A nanobody against a fungal NACHT-NTPase N-terminal domain

The binder covers a largely helical surface of the NACHT-NTPase and P-loop NTPases N-terminal domain-containing protein from Sordariomycetes. The surface is rich in acidic side chains, with leucines, arginines, a proline and a tyrosine among them. All structures and effects described here come from computer prediction, and none has been confirmed by experiment.

Target sequence: MAVDIEELIILPFREVVERGKEATTNAEEAQNEDPEQAKQMMKFATMITKEGERALKRLQPLWDNQVEKHGDMFKEIIADNDEIAEKRRVLEELLYDFEDFIELGTFDSSKFAEVQAATRSFALDVLDSIKRMKIETKTPTTPLPARTGTAVAEW

Starting binder, a nanobody of 123 residues: QVQLQESGGGLVQAGGSLRLSCAASGRTRSIREIGWFRQAPGKEREFVTAIREFGSDINYADSVKGRFTISRDNAKNTAYLQMNSLKPEDTAVYYCAGTKSRDGLTLENADYWGQGTQVTVSS

A model of the two together, with the target as the first chain:
């Protein structure tokens, strides 16, 4: 296998967390020179860090459980899903642009917002695919509570 | 700045196998694709294979398709080239290369190069 399929799906979320931590460090280094911008950068760095961490916390156990039950067949089904692949590619491109943006030392809150939105969108599609497979194998003992609004509201 | 370091070259008999490694250090998250070129004595440097840092998009030169396999380990920032069914015409210096370009890795757009590692395939 040219690439570990688990890394294909999980790695972008780890990279979001790492980008957020890097932005936090940059904000701390800028504190004395521009405290107001540092405060804003810290806010947005925290936002994407938490988004990536939430994705990992929710997805990793569900991923591990499906791999235990279904092995490589589960991995291949997720890897072949075109909608997941598209959202993965969108997030990956934003992460490349974000790396260049961070290294140039500029601050633009819209770059953080784009990463957050793409992270959430990709995570929700992976989660939804896992939940559909879970329904085919076993019914929960209690119904999942209904959530108001869209799938984003469940997040 | 990115540094690339190849390893794993050597002498091998025809039909044999060899695995090259390319370790990346520095600003490695800026690399969109990483891959391999080779240059035989008296010939132009030619593309062998490349892989995206994210995703699983892989390209192979026709001459190596089915015999060579590129892979990567993102935790180690290392790309691998597994070369099987080696032929004397595979004899070359193998160069690891990386690009920041969205257009995929080519000889013209490579931003980073390794020093090269010699692969010699004897008959």
């Amino acid at each position: 296998m040219a690439v570990d399929i688990e890394e294909l799906i999980i790695l972008p979320f780890r990279e979001v967390v790492e980008r957020g931590k890097e932005a936090t460090t940059n904000a701390e280094e800028a504190q004395n020179e521009d405290p107001e911008q540092a405060k804003q950068m810290m806010k947005f760095a925290t936002m994407i860090t938490k988004e990536g961490e939430r994705a990992l916390k929710r997805l990793q156990p569900l991923w591990d459980n499906q791999v235990e039950k279904h092995g490589d067949m589960f991995k291949e089904i997720i890897a072949d899903n075109d909608e997941i692949a598209e959202k993965r590619r969108v997030l990956e491109e934003l992460l490349y642009d974000f790396e260049d943006f961070i290294e140039l030392g500029t601050f633009d809150s819209s770059k953080f917002a784009e990463v957050q939105a793409a992270t959430r969108s990709f995570a929700l599609d992976v989660l939804d695919s896992i939940k559909r497979m879970k329904i085919e194998t076993k019914t929960p003992t209690t119904p999942l509570p209904a959530r108001t609004g869209t799938a984003v509201a469940e997040w | 700045q990115v540094q690339l370091q190849e390893s794993g070259g050597g002498l091998v008999q025809a039909g044999g196998s060899l695995r090259l490694s390319c370790a990346a250090s520095g600003r490695t998250r800026s690399i969109r694709e990483i891959g391999w070129f080779r240059q035989a004595p008296g010939k132009e440097r030619e593309f062998v294979t490349a892989i995206r840092e994210f995703g699983s998009d892989i390209n192979y030169a026709d001459s190596v398709k089915g015999r060579f396999t590129i892979s990567r380990d993102n935790a180690k920032n290392t790309a691998y080239l597994q070369m099987n069914s080696l032929k004397p015409e595979d004899t070359a210096v193998y160069y690891c290369a990386g690009t920041k370009s969205r257009d995929g890795l080519t000889l013209e757009n490579a931003d980073y190069w390794g020093q090269g590692t010699q692969v010699t395939v004897s008959s």

Residues are numbered sequentially along each chain, without an antibody numbering scheme. Each candidate carries substitutions in the binder and is compared with the running best, initially the starting sequence.

The first candidate combines I31V in CDR1, where the isoleucine grazes target Tyr96, with D57Q in CDR2, where the aspartate forms a salt bridge with target Arg89. The predicted effect is about neutral, and neither substitution is kept. Valine still grazes Tyr96, while glutamine finds no lasting partner. The bridge may be worth little, or new hydrogen bonds from the binder's backbone to Tyr96 may offset its loss.

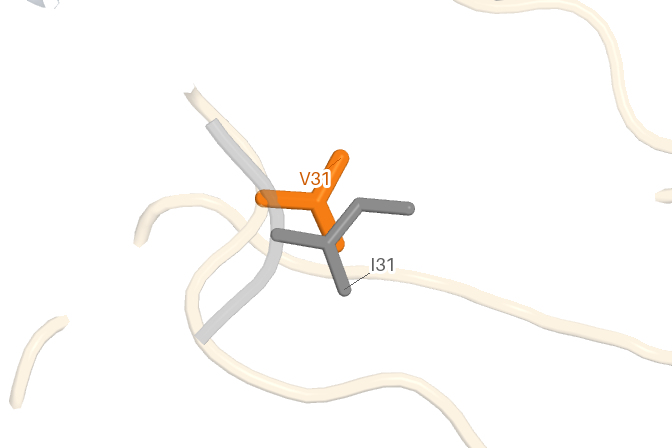
The I31V site, with no target residue near enough to draw; in the close-ups, old side chains are gray, new ones orange and target residues blue. The close-ups each come from a single predicted structure, whose polar contacts are dashed; the text goes by what most predictions agree on, which may be fewer bonds.

R52K and E53Y alter neighbors in CDR2. Binder Arg52 pairs with target Glu93 but lies near the like charge of Arg89, and binder Glu53 only brushes target Tyr96. The pair is predicted to stabilize the complex greatly and becomes the running best. Lys52 makes no persistent contact, whereas Tyr53 lies against target Glu15 and hydrogen-bonds to it. Trading a carboxylate for an aromatic hydrogen-bond donor plausibly suits this acidic surface, although relief of repulsion at position 52 may also contribute.

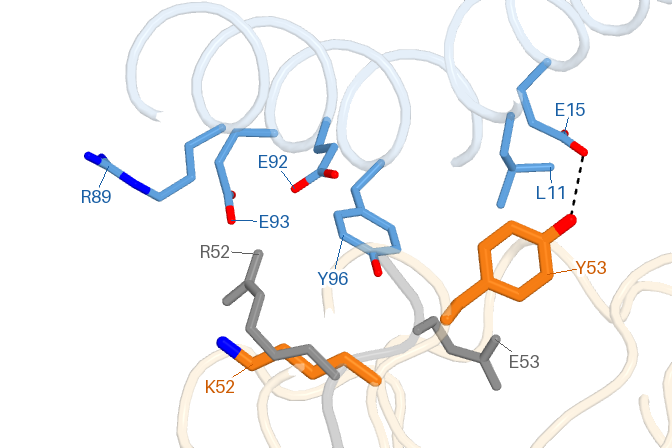
E53Y and R52K, with target Leu11, Glu15, Arg89, Glu92, Glu93 and Tyr96.

G55D adds a side chain to a CDR2 glycine that lightly touches target Val3, Leu8 and Glu92. The predicted effect is strongly negative, and glycine stays. The aspartate gains no stable partner, and binder Phe54 loses its backbone hydrogen bond to target Tyr96. The loop may need glycine's small size or flexibility, and the acidic surroundings probably disfavor another negative charge.

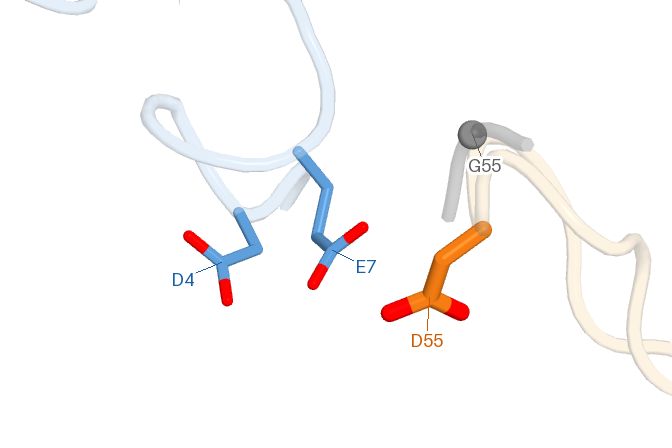
G55D near target Asp4 and Glu7, with the old binder superimposed on the new pose.

K52N in CDR2 and T106S in CDR3 both replace residues without lasting target contacts. This candidate is predicted to stabilize the complex, and both substitutions are carried forward. Asn52 lightly meets target Glu92 and Tyr96, Ser106 makes no regular contact, and binder Ser56 gains a hydrogen bond to Glu92. The shorter residue at 52 may let CDR2 settle better, though the two effects cannot be separated.

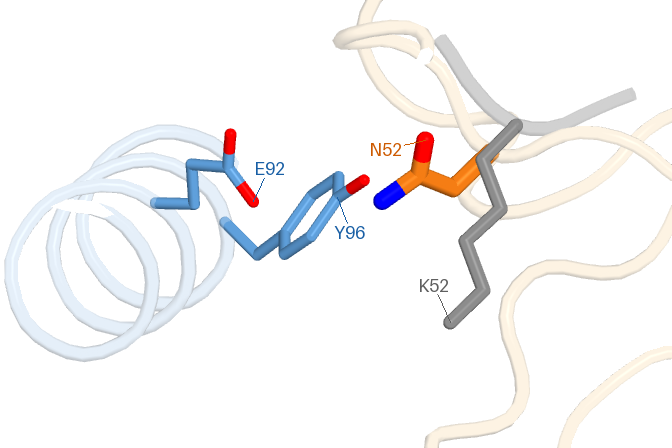
K52N beside target Glu92 and Tyr96.

F54V shrinks a CDR2 phenylalanine that rests against target Leu11, Pro12, Glu15, Glu92, Leu95 and Tyr96. It is predicted to destabilize the complex severely and is discarded. The variant cannot be placed reliably on the target. The ring appears to fill a hollow between helices that the short, branched valine cannot span.

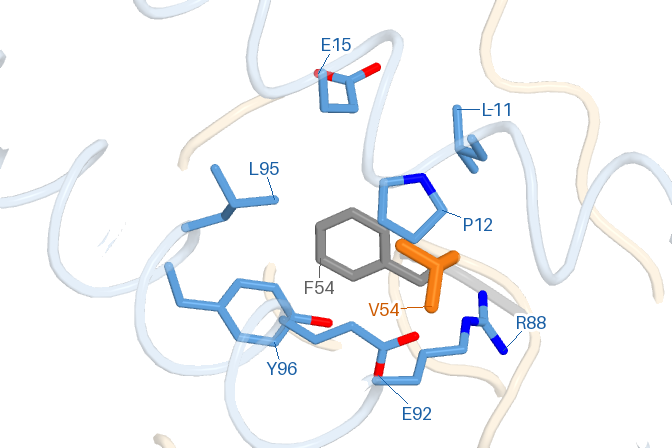
F54V overlaid on the earlier design's pose, with target residues including Leu11, Pro12, Leu95 and Tyr96.

The next candidate pairs N52S with Y53R. Binder Asn52 skims target Glu92 and Tyr96, while Tyr53 lies against Glu15 and Tyr96 and hydrogen-bonds to both, reaching Tyr96 through its backbone. The predicted effect is large and negative, so the running best stands. Ser52 has no regular contact. Arg53 forms a salt bridge with Glu15 but also approaches target Arg19, and that repulsion, along with loss of the ring, may outweigh the bridge.

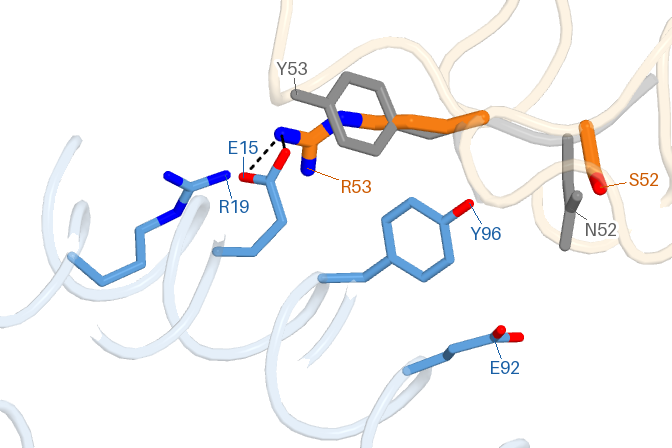
Y53R and N52S, with target Glu15, Arg19, Glu92 and Tyr96.

R29K and S30A in CDR1 arrive with G104T and D111A in CDR3. Binder Arg29 bridges to target Glu22 and Glu99 but presses against Arg19, Ser30 grazes Glu99 and Glu103, and the two CDR3 residues have no consistent contacts. Together they are predicted to stabilize the complex, giving a new running best. Lys29 lies along Glu99, still near Arg19 but without the bridges. Ala30 brushes Glu99, and Thr104 and Ala111 remain unengaged. Elsewhere, binder Asn52 and Ser101 gain hydrogen bonds to target Tyr96 and Asp100, respectively. Less crowding of Arg19 or a less negative binder could help, but no single substitution can be credited.

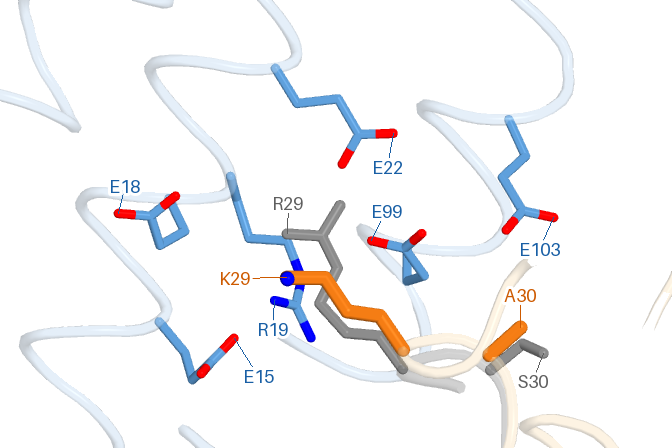
R29K and S30A, with target residues including Arg19, Glu22, Glu99 and Glu103.

Y53I, F54V, S56K and S101L come next. The two binder rings contact target Glu15 and Tyr96, with Phe54 also filling the hollow, while Ser56 and Ser101 hydrogen-bond to target Glu92 and Asp100. The set is predicted to destabilize the complex greatly and is dropped. No dependable binding arrangement emerges. F54V has this effect alone, so little can be inferred about the others.

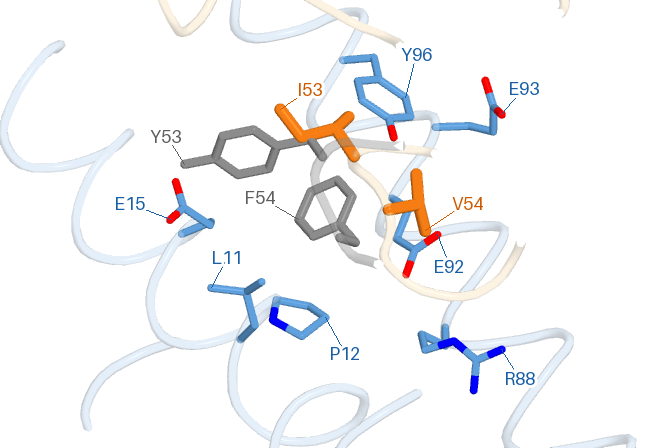
F54V and Y53I overlaid on the earlier design's pose, with target residues including Leu11, Pro12, Glu15 and Tyr96.

R32Y replaces a CDR1 arginine that pairs with target Glu93 and leans on Tyr96, and G55W replaces the glycine that skims target Val3 and Leu8. The predicted effect is sharply negative, and neither is retained. The binder shifts, with its Tyr32 contacting Tyr96 and hydrogen-bonding to target Asp100, and its Trp55 meeting target Glu7. Position 55 again seems to tolerate a side chain poorly, although the lost salt bridge may share the blame.

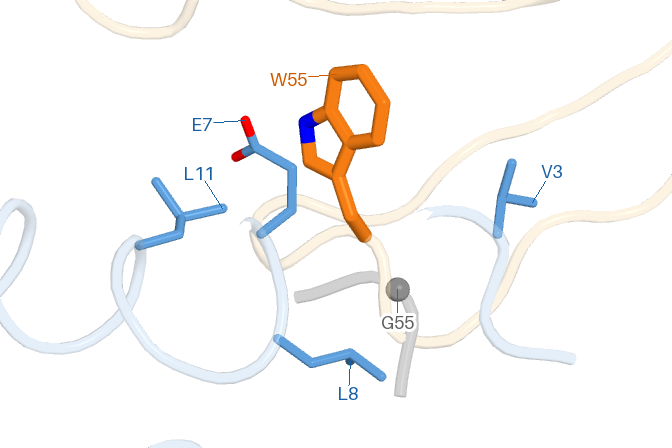
G55W among target Val3, Glu7, Leu8 and Leu11.

Y53H changes only the binder tyrosine that hydrogen-bonds to target Glu15 and rests on Glu15 and Tyr96. It is predicted to destabilize the complex, so tyrosine remains. Histidine makes the same contacts, which therefore do not explain the difference. Its smaller, more polar ring may cover the surface less well.

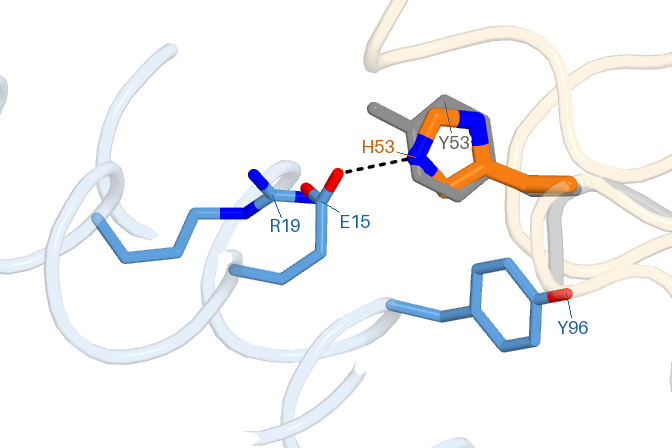
Y53H with target Glu15, Arg19 and Tyr96.

F54W and S56R enlarge the binder's ring in the hollow and its serine bonded to target Glu92. The result is a large predicted destabilization, and the running best is unchanged. The binder moves, and its Asn52 and Ser101 lose their hydrogen bonds. Trp54 hydrogen-bonds to target Tyr96 but leaves Pro12, while Arg56 pairs with Glu92 and runs against target Arg88. Excess bulk, charge repulsion or both could be responsible.

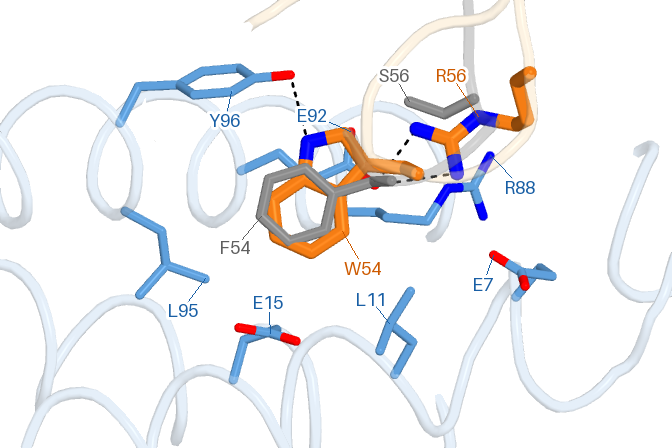
F54W and S56R, with target residues including Leu11, Arg88, Glu92 and Tyr96.

K29S and A30S put serines in CDR1, where the lysine lies along target Glu99 near Arg19 and the alanine brushes Glu99. The predicted effect is strongly negative, and both are set aside. Ser29 hydrogen-bonds to Glu99 and Ser30 grazes target Glu103, but binder Arg32 switches from Glu93 to Asp100, and the hydrogen bonds of binder Asn52 and Ser101 disappear. A long, positive side chain at 29 may help keep the loops in register.

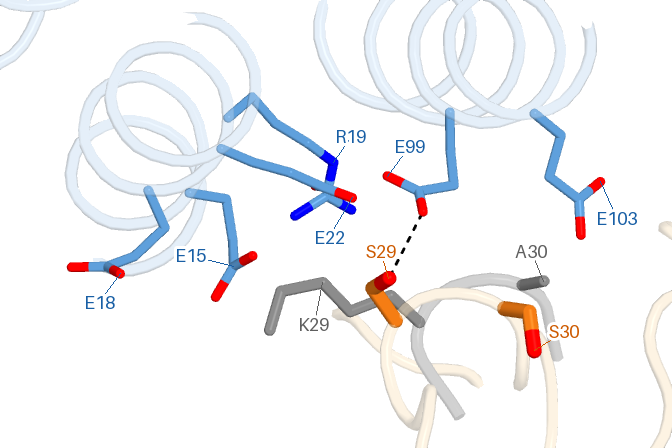
K29S and A30S, with target residues including Arg19, Glu99 and Glu103.

K29M swaps the same lysine, between target Glu99 and Arg19, for an uncharged chain of similar length. This is predicted to destabilize the complex, and lysine is kept. Methionine touches more of the target, reaching Arg19, Leu95, Tyr96 and Glu99. Attraction to the surrounding acidic surface apparently matters more than the added packing.

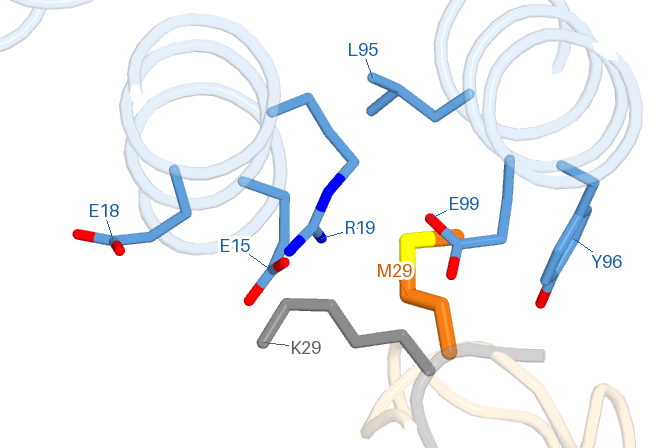
K29M, with target residues including Arg19, Leu95, Tyr96 and Glu99.

F54K places a charge at the binder position that contacts target Leu11, Pro12, Leu95, Tyr96 and the flanking glutamates. A large negative effect is predicted, and phenylalanine stays. The binder's placement becomes too uncertain to assign contacts. Despite the acidic rim, the hollow probably needs a flat nonpolar ring and penalizes a buried charge.

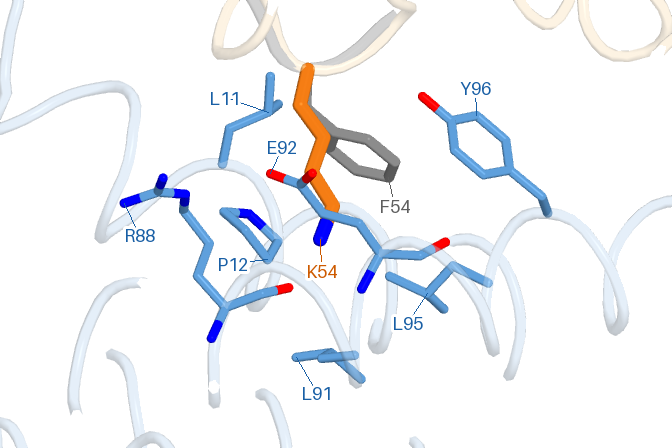
F54K overlaid on the earlier design's pose, with target residues including Leu11, Pro12, Glu92, Leu95 and Tyr96.

S101N lengthens the CDR3 residue that hydrogen-bonds to target Asp100. The predicted effect is positive, and asparagine enters the running best. It keeps that bond, adds one to the backbone of target Tyr96, and nestles against both residues. The amide's extra reach likely lets it engage both partners at once.

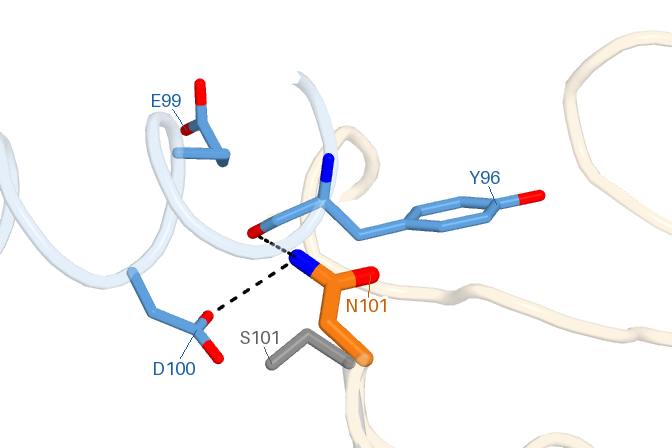
S101N with target Tyr96, Glu99 and Asp100.

Another candidate joins R32Y, N52D, S56T and N101P. In that order, the original residues pair with target Glu93 and hydrogen-bond to Tyr96, to Glu92, and to both Tyr96 and Asp100. It is predicted to destabilize the complex heavily and is not kept. No credible docked structure results. Losing a positive charge, adding a negative one and placing proline, which donates no hydrogen bond, at 101 are all plausible causes.

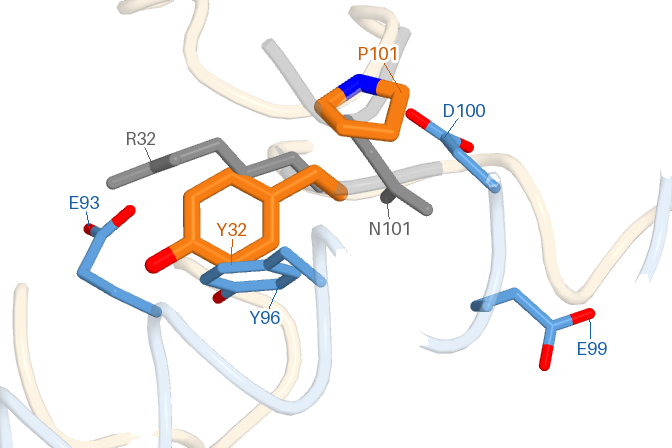
N101P and R32Y overlaid on the earlier design's pose, with target Glu93, Tyr96, Glu99 and Asp100.

F54L and S56K replace the binder's ring in the hollow and its hydroxyl bonded to target Glu92. The predicted effect is strongly negative, and the pair is dropped. Again the binder has no well-defined position. Leucine may lack the ring's breadth, while lysine could meet repulsion from target Arg88.

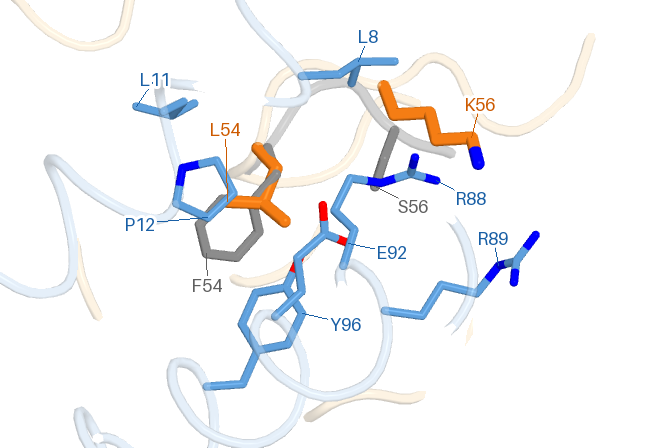
F54L and S56K overlaid on the earlier design's pose, with target residues including Leu11, Arg88, Glu92 and Tyr96.

K29R, A30P, F54Y and S56N alter the two CDR1 residues beside target Glu99, the ring in the hollow and the serine bonded to target Glu92. They are predicted to destabilize the complex greatly, and none is adopted. The binder takes up a different pose. Its Arg29 bridges to target Glu22 and Glu103, Pro30 grazes Tyr96, Asn56 skims Met1 and Val3, and Tyr54 keeps only Leu11. Withdrawal from the hollow is a likely cost, though any of the substitutions could cause it.

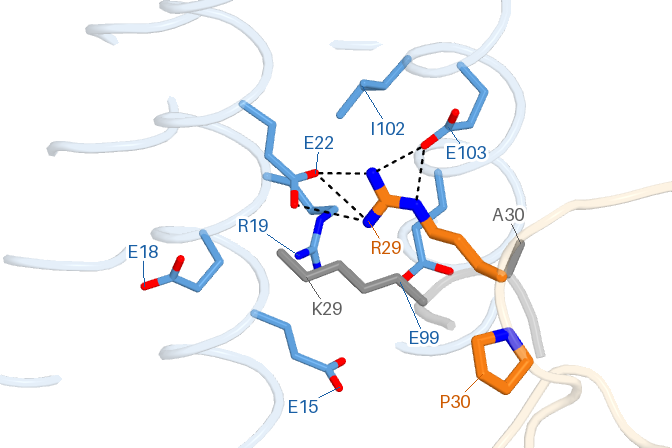
K29R and A30P, with target residues including Arg19, Glu22, Glu99 and Glu103.

The best design overall is the candidate that introduces S101N. Relative to the start it carries R29K, S30A, R52N, E53Y, S101N, G104T, T106S and D111A. Its interface is modelled with confidence, and its predicted complex is far more stable than the starting one.

Final sequence: QVQLQESGGGLVQAGGSLRLSCAASGRTKAIREIGWFRQAPGKEREFVTAINYFGSDINYADSVKGRFTISRDNAKNTAYLQMNSLKPEDTAVYYCAGTKNRDTLSLENAAYWGQGTQVTVSS

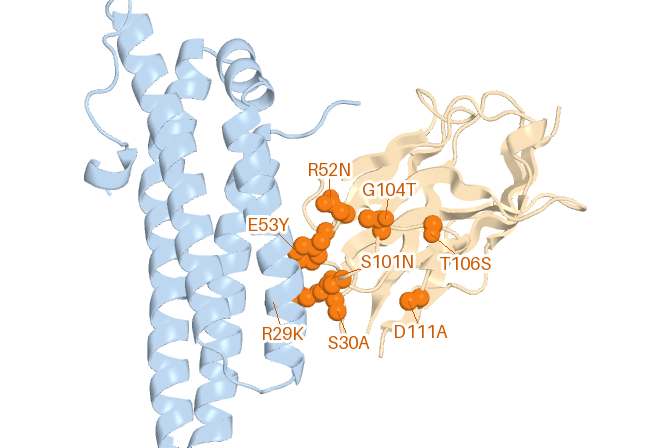
The whole final complex, with the target pale blue, the binder pale orange and the side chains that differ from the start as orange spheres.

The predictions favor a binder that centers CDR2 on target Tyr96 and the hollow lined by Leu11, Pro12 and Leu95. Phenylalanine at binder position 54 fills that hollow, with tyrosine at 53 against target Glu15 and glycine at 55. Compact, neutral hydrogen-bonding residues surround this core: binder Asn52 for target Tyr96, Ser56 for Glu92, and Asn101 for Asp100 and the Tyr96 backbone. CDR1 supplies positive charge, with lysine at 29 along target Glu99 and Arg32 paired with Glu93. Binder Arg27, never varied, pairs with target Glu22, Glu99 and Glu103.

The predictions disfavor replacing Phe54 or Tyr53, adding a side chain at 55, and removing the charge at 29. Positive residues at 53 or 56, near target Arg19 and Arg88, also appear unsuitable, though they occur only alongside other substitutions. Even on so acidic a surface, a new salt bridge is not expected to make up for a poorer fit at the aromatic core.